Mutations in an antibody Fv designed against bacterial acylphosphatase

The target was bacterial acylphosphatase: MARARFVVQGRVQGVGFRWFVLREARRLGLVGVARNLADGTVEVLAEGRDEAVAELARALSRGPSMAQVERVDKSDLPREVNLPNSFETD

Starting Fv, numbered sequentially along each chain: VH: DVQLVESGGGLVQPGGSRKLSCSASGFDVDDQGSHWVRQAPEKGLEWVAYINQQGDDPYYADTVKGRFTISRDDPKNTLFLQMTSLRSEDTAMYYCVRDGLEEPDEVVFFWGQGTTLTVSS VL: DIVMTQATSSVPVTPGESVSISCRSSKSDLTVLLFLTLYWFLQRPGQSPQLLIYRAKKLASGVPDRFSGSGSGTAFTLTISRLEAEDVGVYYCMQNLNRGLTFGAGTKLELK

All structures and binding effects described here were computed, not measured.

(1) Heavy-chain Glu102 to Asp and light-chain Arg99 to Glu were introduced; predicted affinity fell sharply relative to the template (the best design so far, initially the starting Fv). The original residues had hydrogen-bonded through their backbones to target Arg26 and Asn85, respectively, with heavy-chain Glu102 near the like-charged target Glu88. The mutant could not be placed reliably, leaving the cause unclear.

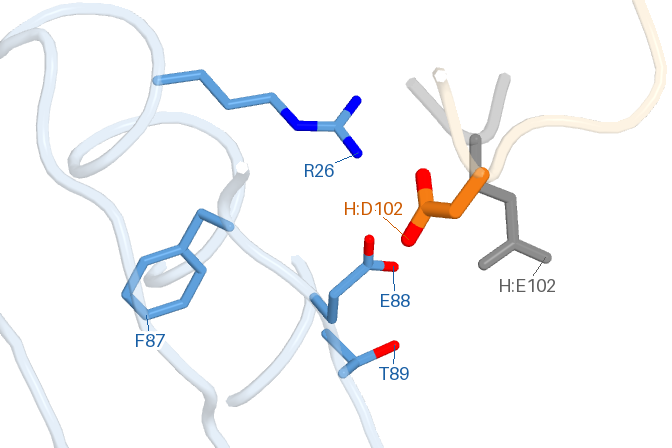
Heavy-chain Glu102 (gray) to Asp (orange), overlaid on the template pose, with target Arg26, Phe87, Glu88 and Thr89 (blue). Throughout, dashed lines are the polar contacts of just the one model drawn; the text follows the consensus of the predictions, so the two can differ.

(2) Heavy-chain Asn52 to Tyr and light-chain Val32 to Leu boosted predicted affinity. Where the asparagine had lacked a stable contact, the tyrosine reached target Met1 and Val31 and hydrogen-bonded to Glu47. The leucine firmed up a marginal contact with target Asp90. Greater reach may have helped at either site, and this mutant became the template.

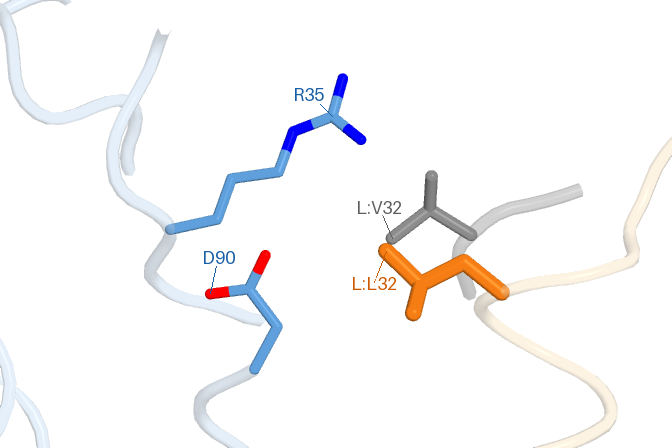
Light-chain Val32 to Leu, with target Arg35 and Asp90.

(3) When heavy-chain Tyr52 to Glu and Gln53 to Ile were modeled, the complex was greatly destabilized and had no reliable arrangement. Glutamate may have been repelled by target Glu47, while isoleucine could not replace the glutamine's hydrogen bond to the target Arg26 backbone.

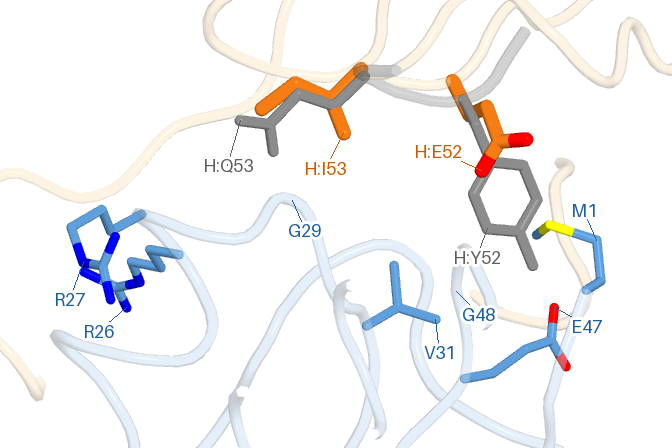
Heavy-chain Tyr52 to Glu and Gln53 to Ile, with target Arg26, Gly29, Val31 and Glu47.

(4) The mutant carrying heavy-chain Asp57 to Phe and light-chain Thr31 to Tyr was predicted to engage the target more strongly than the template did. The phenylalanine kept contact with target Met1 and added Arg49. Unlike the threonine, the tyrosine lay against target Arg5, Arg35, Glu43, Leu45 and Val81, a mixed surface plausibly suited to a polar aromatic ring, and its backbone bonded to Arg35. Both mutations were retained.

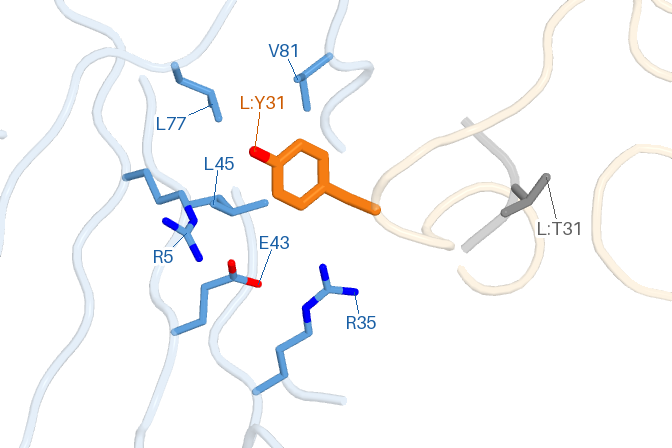
Light-chain Thr31 to Tyr, with the earlier binder overlaid on the new pose, near target Arg5, Arg35, Leu45 and Val81.

(5) Heavy-chain Tyr52 to Asn and light-chain Tyr31 to Leu were introduced; predicted affinity dropped steeply, and no dependable pose emerged. Removing both rings probably cost too much packing, around target Gly29, Val31 and Ser86 at one site and Leu45 and Val81 at the other.

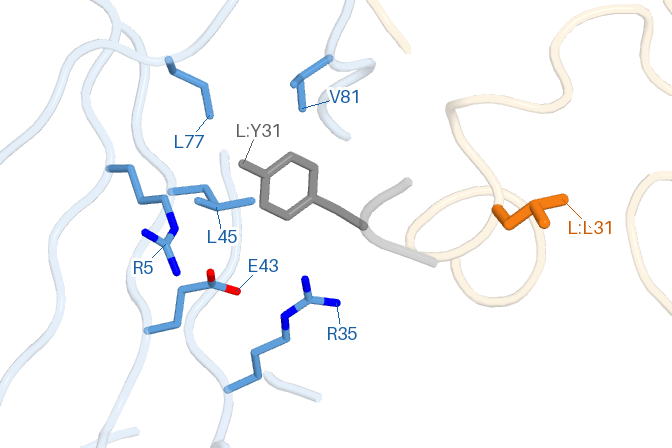
Light-chain Tyr31 to Leu, overlaid on the template pose, with target Arg35, Leu45 and Val81.

(6) Heavy-chain Tyr50 to Leu and light-chain Arg55 to Leu severely compromised predicted affinity. The first removed packing and a hydrogen bond at target Asn85. The second traded a salt bridge with target Glu88 and a bond to the Thr89 backbone for simple contact with Glu88. New contacts elsewhere apparently could not offset these polar losses.

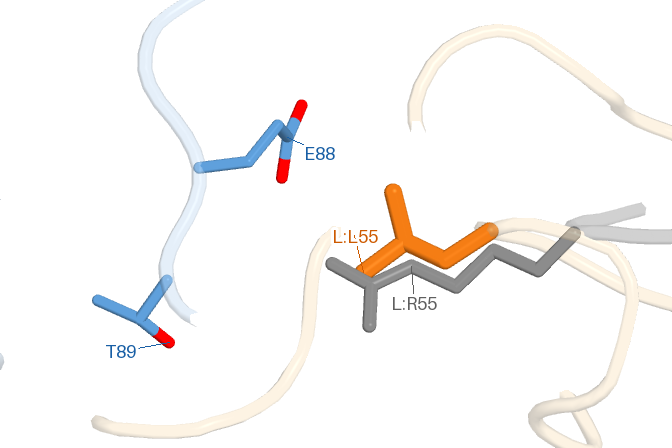
Light-chain Arg55 to Leu, with target Glu88 and Thr89.

(7) When light-chain Tyr31 to Phe and Leu36 to Phe were modeled, the complex was strongly destabilized and its geometry became uncertain. The first mutation removed only a hydroxyl, while the second enlarged a side chain that had rested against target Asp90. Crowding there was possible, but the effects could not be separated.

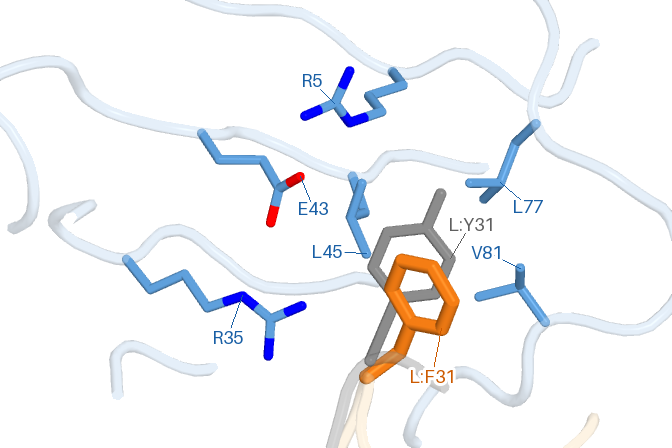
Light-chain Tyr31 to Phe, with target Arg5, Arg35, Glu43 and Leu45.

(8) The mutant with heavy-chain Tyr52 to Leu and light-chain Asn98 to Ser was predicted to bind less strongly than the template. The leucine retained target Val31 but lost Gly29, Ser86 and a hydrogen bond to the Leu30 backbone. The serine still held target Asn82 but lost part of the bonding to Leu83 and the bond to Asn85. Both smaller residues seemed incomplete substitutes.

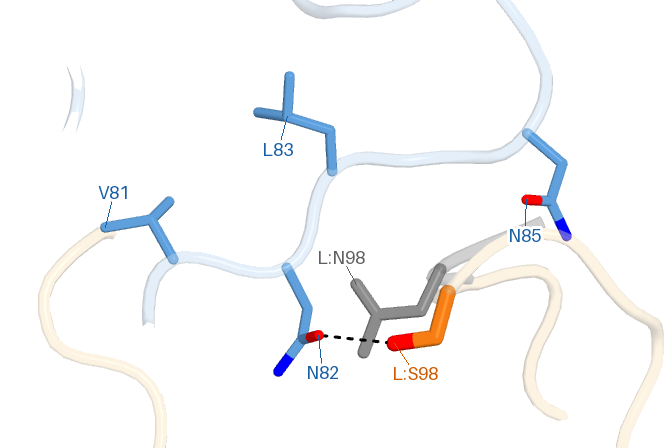
Light-chain Asn98 to Ser, with target Val81, Asn82, Leu83 and Asn85.

(9) Light-chain Tyr31 to Trp and Leu36 to Glu were introduced; predicted affinity decreased greatly. No trustworthy pose was obtained, but the glutamate may have been repelled by target Asp90, or the larger indole may have fitted the tyrosine's site poorly.

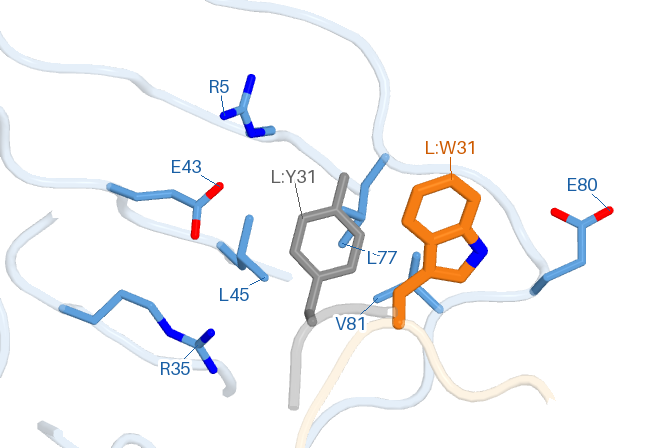
Light-chain Tyr31 to Trp, with target Arg35, Leu45, Glu80 and Val81.

(10) Heavy-chain Pro104 to Ser and light-chain Tyr31 to Met reduced predicted affinity. The serine gave up the proline's contact with target Trp19. The methionine preserved the backbone bond to target Arg35 and contact with Leu45 and Val81, but not the packing against Arg5, Arg35 and Glu43. Either loss could have mattered.

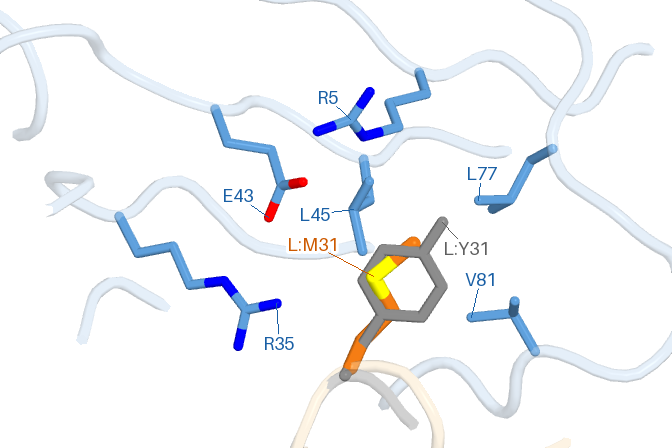
Light-chain Tyr31 to Met, with target Arg5, Arg35, Glu43, Leu45 and Val81.

(11) When heavy-chain Leu101 to Val and light-chain Leu101 to Phe were modeled, the complex was markedly destabilized. The heavy-chain leucine had contacted target Arg26 and Glu88 and made a backbone bond to Arg26, which the valine merely grazed. The phenylalanine lost a faint contact with target Asn85. Light-chain Asn98 and Arg99 also lost interactions, suggesting that the added ring disturbed their loop.

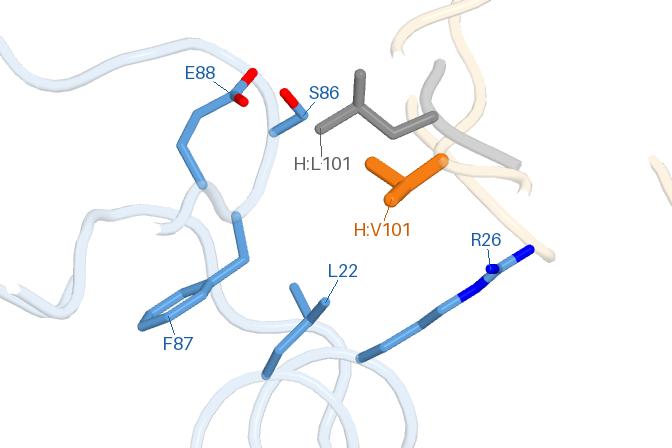
Heavy-chain Leu101 to Val, with target Leu22, Arg26 and Glu88.

(12) The light-chain Asn98 to Leu and Arg99 to Lys mutant was predicted to bind far less strongly than the template and could not be positioned reliably. Leucine could not reproduce the asparagine's side-chain hydrogen bonds to target Asn82 and Leu83. Lysine kept the positive charge but perhaps not the arginine's salt bridge to target Glu47.

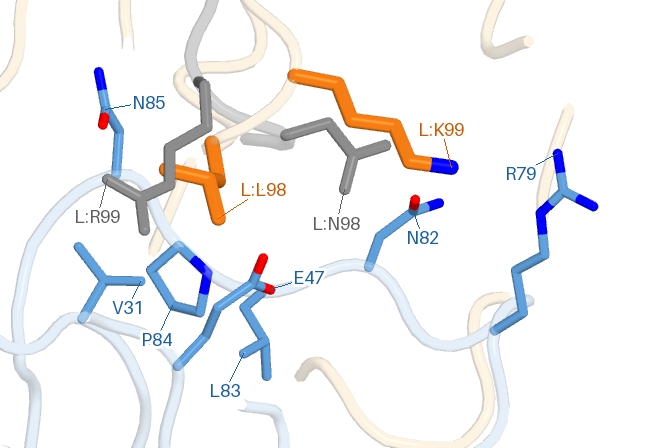
Light-chain Asn98 to Leu and Arg99 to Lys, with target Glu47, Asn82, Leu83 and Asn85.

(13) Heavy-chain Asp56 to Gly and Leu101 to Ala were introduced; predicted affinity increased, and the mutant became the template. The glycine forfeited a salt bridge with target Arg49, and the alanine, like the earlier valine, only brushed target Arg26. Light-chain Leu34 gained contact with target Asn82, but other packing was lost. The contacts did not explain the improvement.

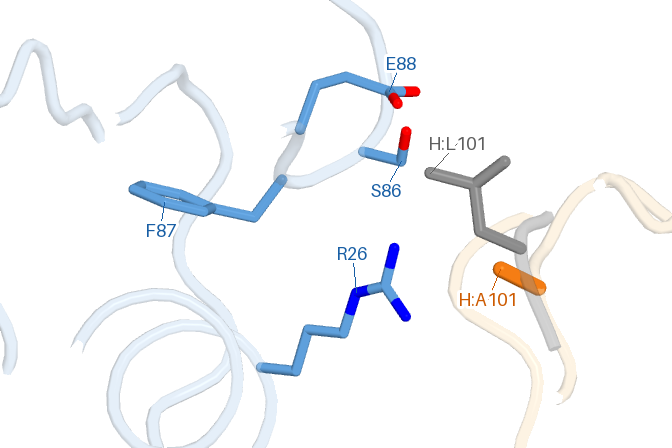
Heavy-chain Leu101 to Ala, with target Arg26, Ser86, Phe87 and Glu88.

(14) Heavy-chain Gln53 to Ala and light-chain Leu32 to Thr weakened predicted binding. The alanine lost the hydrogen bond to the target Arg26 backbone, whereas leucine and threonine alike only skimmed target Arg35. The missing bond was the likelier cause, although some packing at target Asn82 and Asn85 also disappeared.

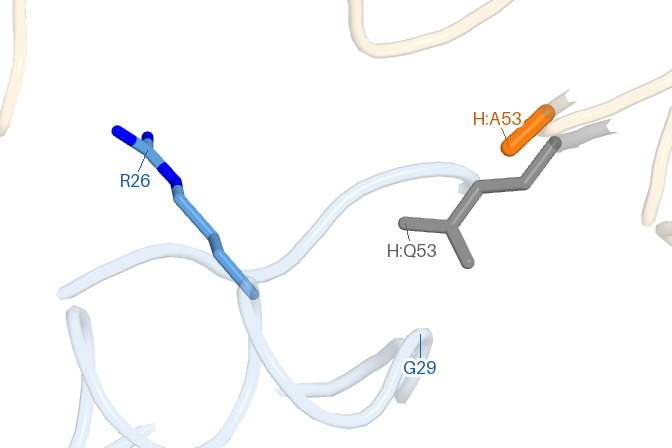
Heavy-chain Gln53 to Ala, with target Arg26 and Gly29.

(15) When light-chain Asn96 to His and Leu101 to Asn were modeled, the complex was severely destabilized. The histidine bonded to target Asn85 through its backbone instead of its side chain, and the new asparagine remained peripheral. Light-chain Asn98 lost hydrogen bonds to target Asn82 and Leu83, and light-chain Arg99 approached the like-charged target Arg3, suggesting an unfavorable loop shift.

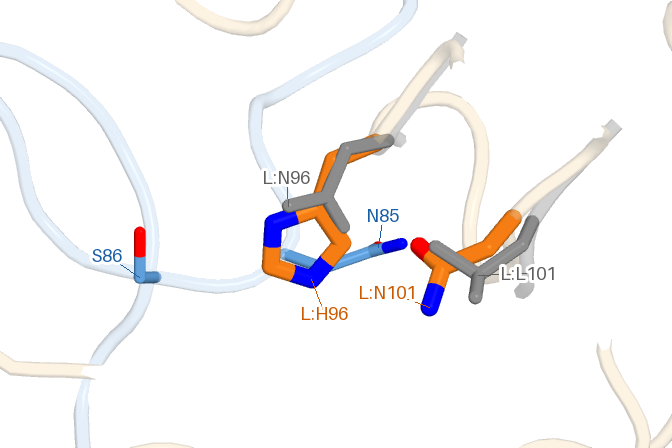
Light-chain Asn96 to His and Leu101 to Asn, with target Asn85 and Ser86.

(16) The mutant with heavy-chain Gly33 to Glu and light-chain Gly100 to Thr was predicted to engage the target more strongly than the template did. The glutamate added contact with target Asn85, to which the threonine kept the glycine's backbone bond. Light-chain Lys27 and Asn96 gained packing against target Asn82 and Asn85, respectively. A closer fit around this target loop probably helped, and both mutations were retained.

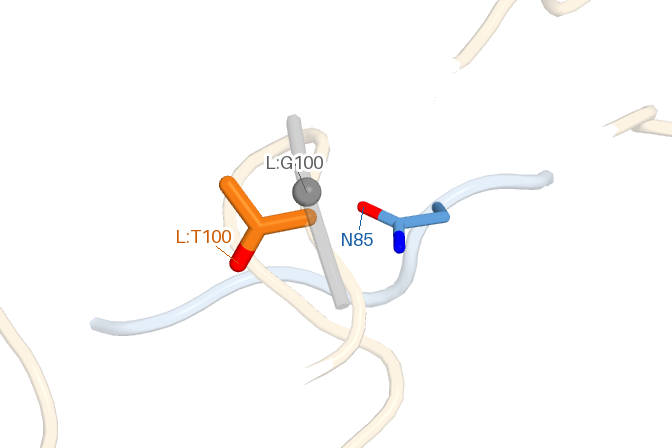
Light-chain Gly100 to Thr, with target Asn85.

(17) Light-chain Leu36 to Tyr and Arg55 to Tyr were introduced; predicted affinity fell far below that of the template, with no credible pose. Tyrosine could not replace the arginine's salt bridge to target Glu88, and a ring may have been too bulky beside target Asp90.

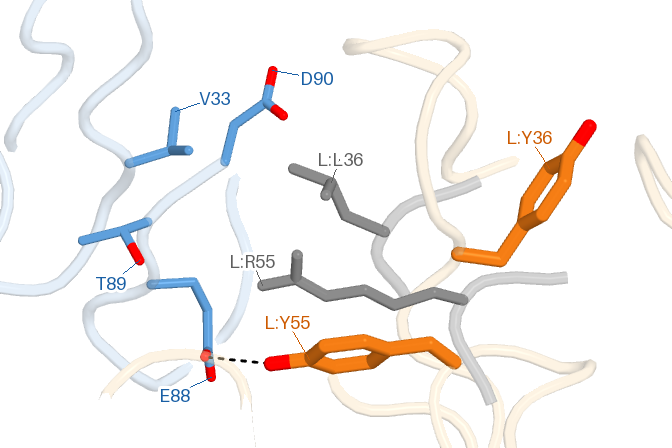
Light-chain Leu36 to Tyr and Arg55 to Tyr, with target Val33, Glu88, Thr89 and Asp90.

Mutant 16 was the best design, with predicted binding far stronger than at the start. It carried heavy-chain Glu33, Tyr52, Gly56, Phe57 and Ala101, and light-chain Tyr31, Leu32 and Thr100.

Final sequence: VH: DVQLVESGGGLVQPGGSRKLSCSASGFDVDDQESHWVRQAPEKGLEWVAYIYQQGGFPYYADTVKGRFTISRDDPKNTLFLQMTSLRSEDTAMYYCVRDGAEEPDEVVFFWGQGTTLTVSS VL: DIVMTQATSSVPVTPGESVSISCRSSKSDLYLLLFLTLYWFLQRPGQSPQLLIYRAKKLASGVPDRFSGSGSGTAFTLTISRLEAEDVGVYYCMQNLNRTLTFGAGTKLELK

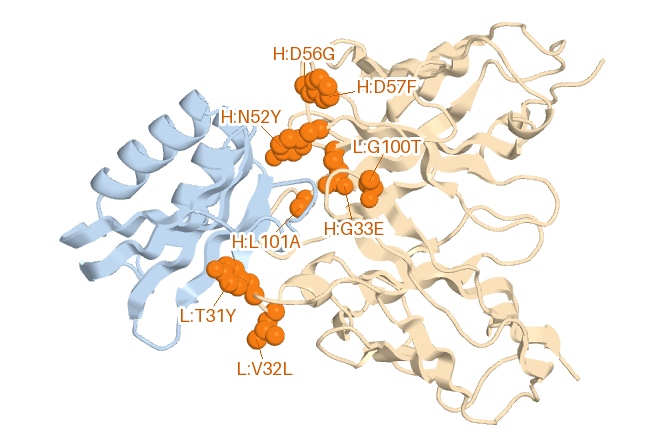
The final complex, with the target pale blue, the binder pale orange and side chains differing from the start as orange spheres.

Overall, the predictions favored hydrogen bonding to the target loop from Asn82 to Asn85, through the amides of light-chain Asn96 and Asn98 and the hydroxyl of heavy-chain Tyr50. They favored tyrosine at heavy-chain 52, over target Gly29 to Val31, and at light-chain 31, against target Leu45 and Val81. Light-chain Arg55 and Arg99 complemented target Glu88 and Glu47, while heavy-chain Gln53 bonded to the target Arg26 backbone and heavy-chain Pro104 met target Trp19. Small residues were acceptable at heavy-chain 56 and 101. The predictions disfavored removing the tyrosines, amides or arginines, placing acidic residues near target Glu47 or Asp90, and replacing light-chain Leu36 or Leu101. Because all mutations were paired, these preferences for single positions remained inferences.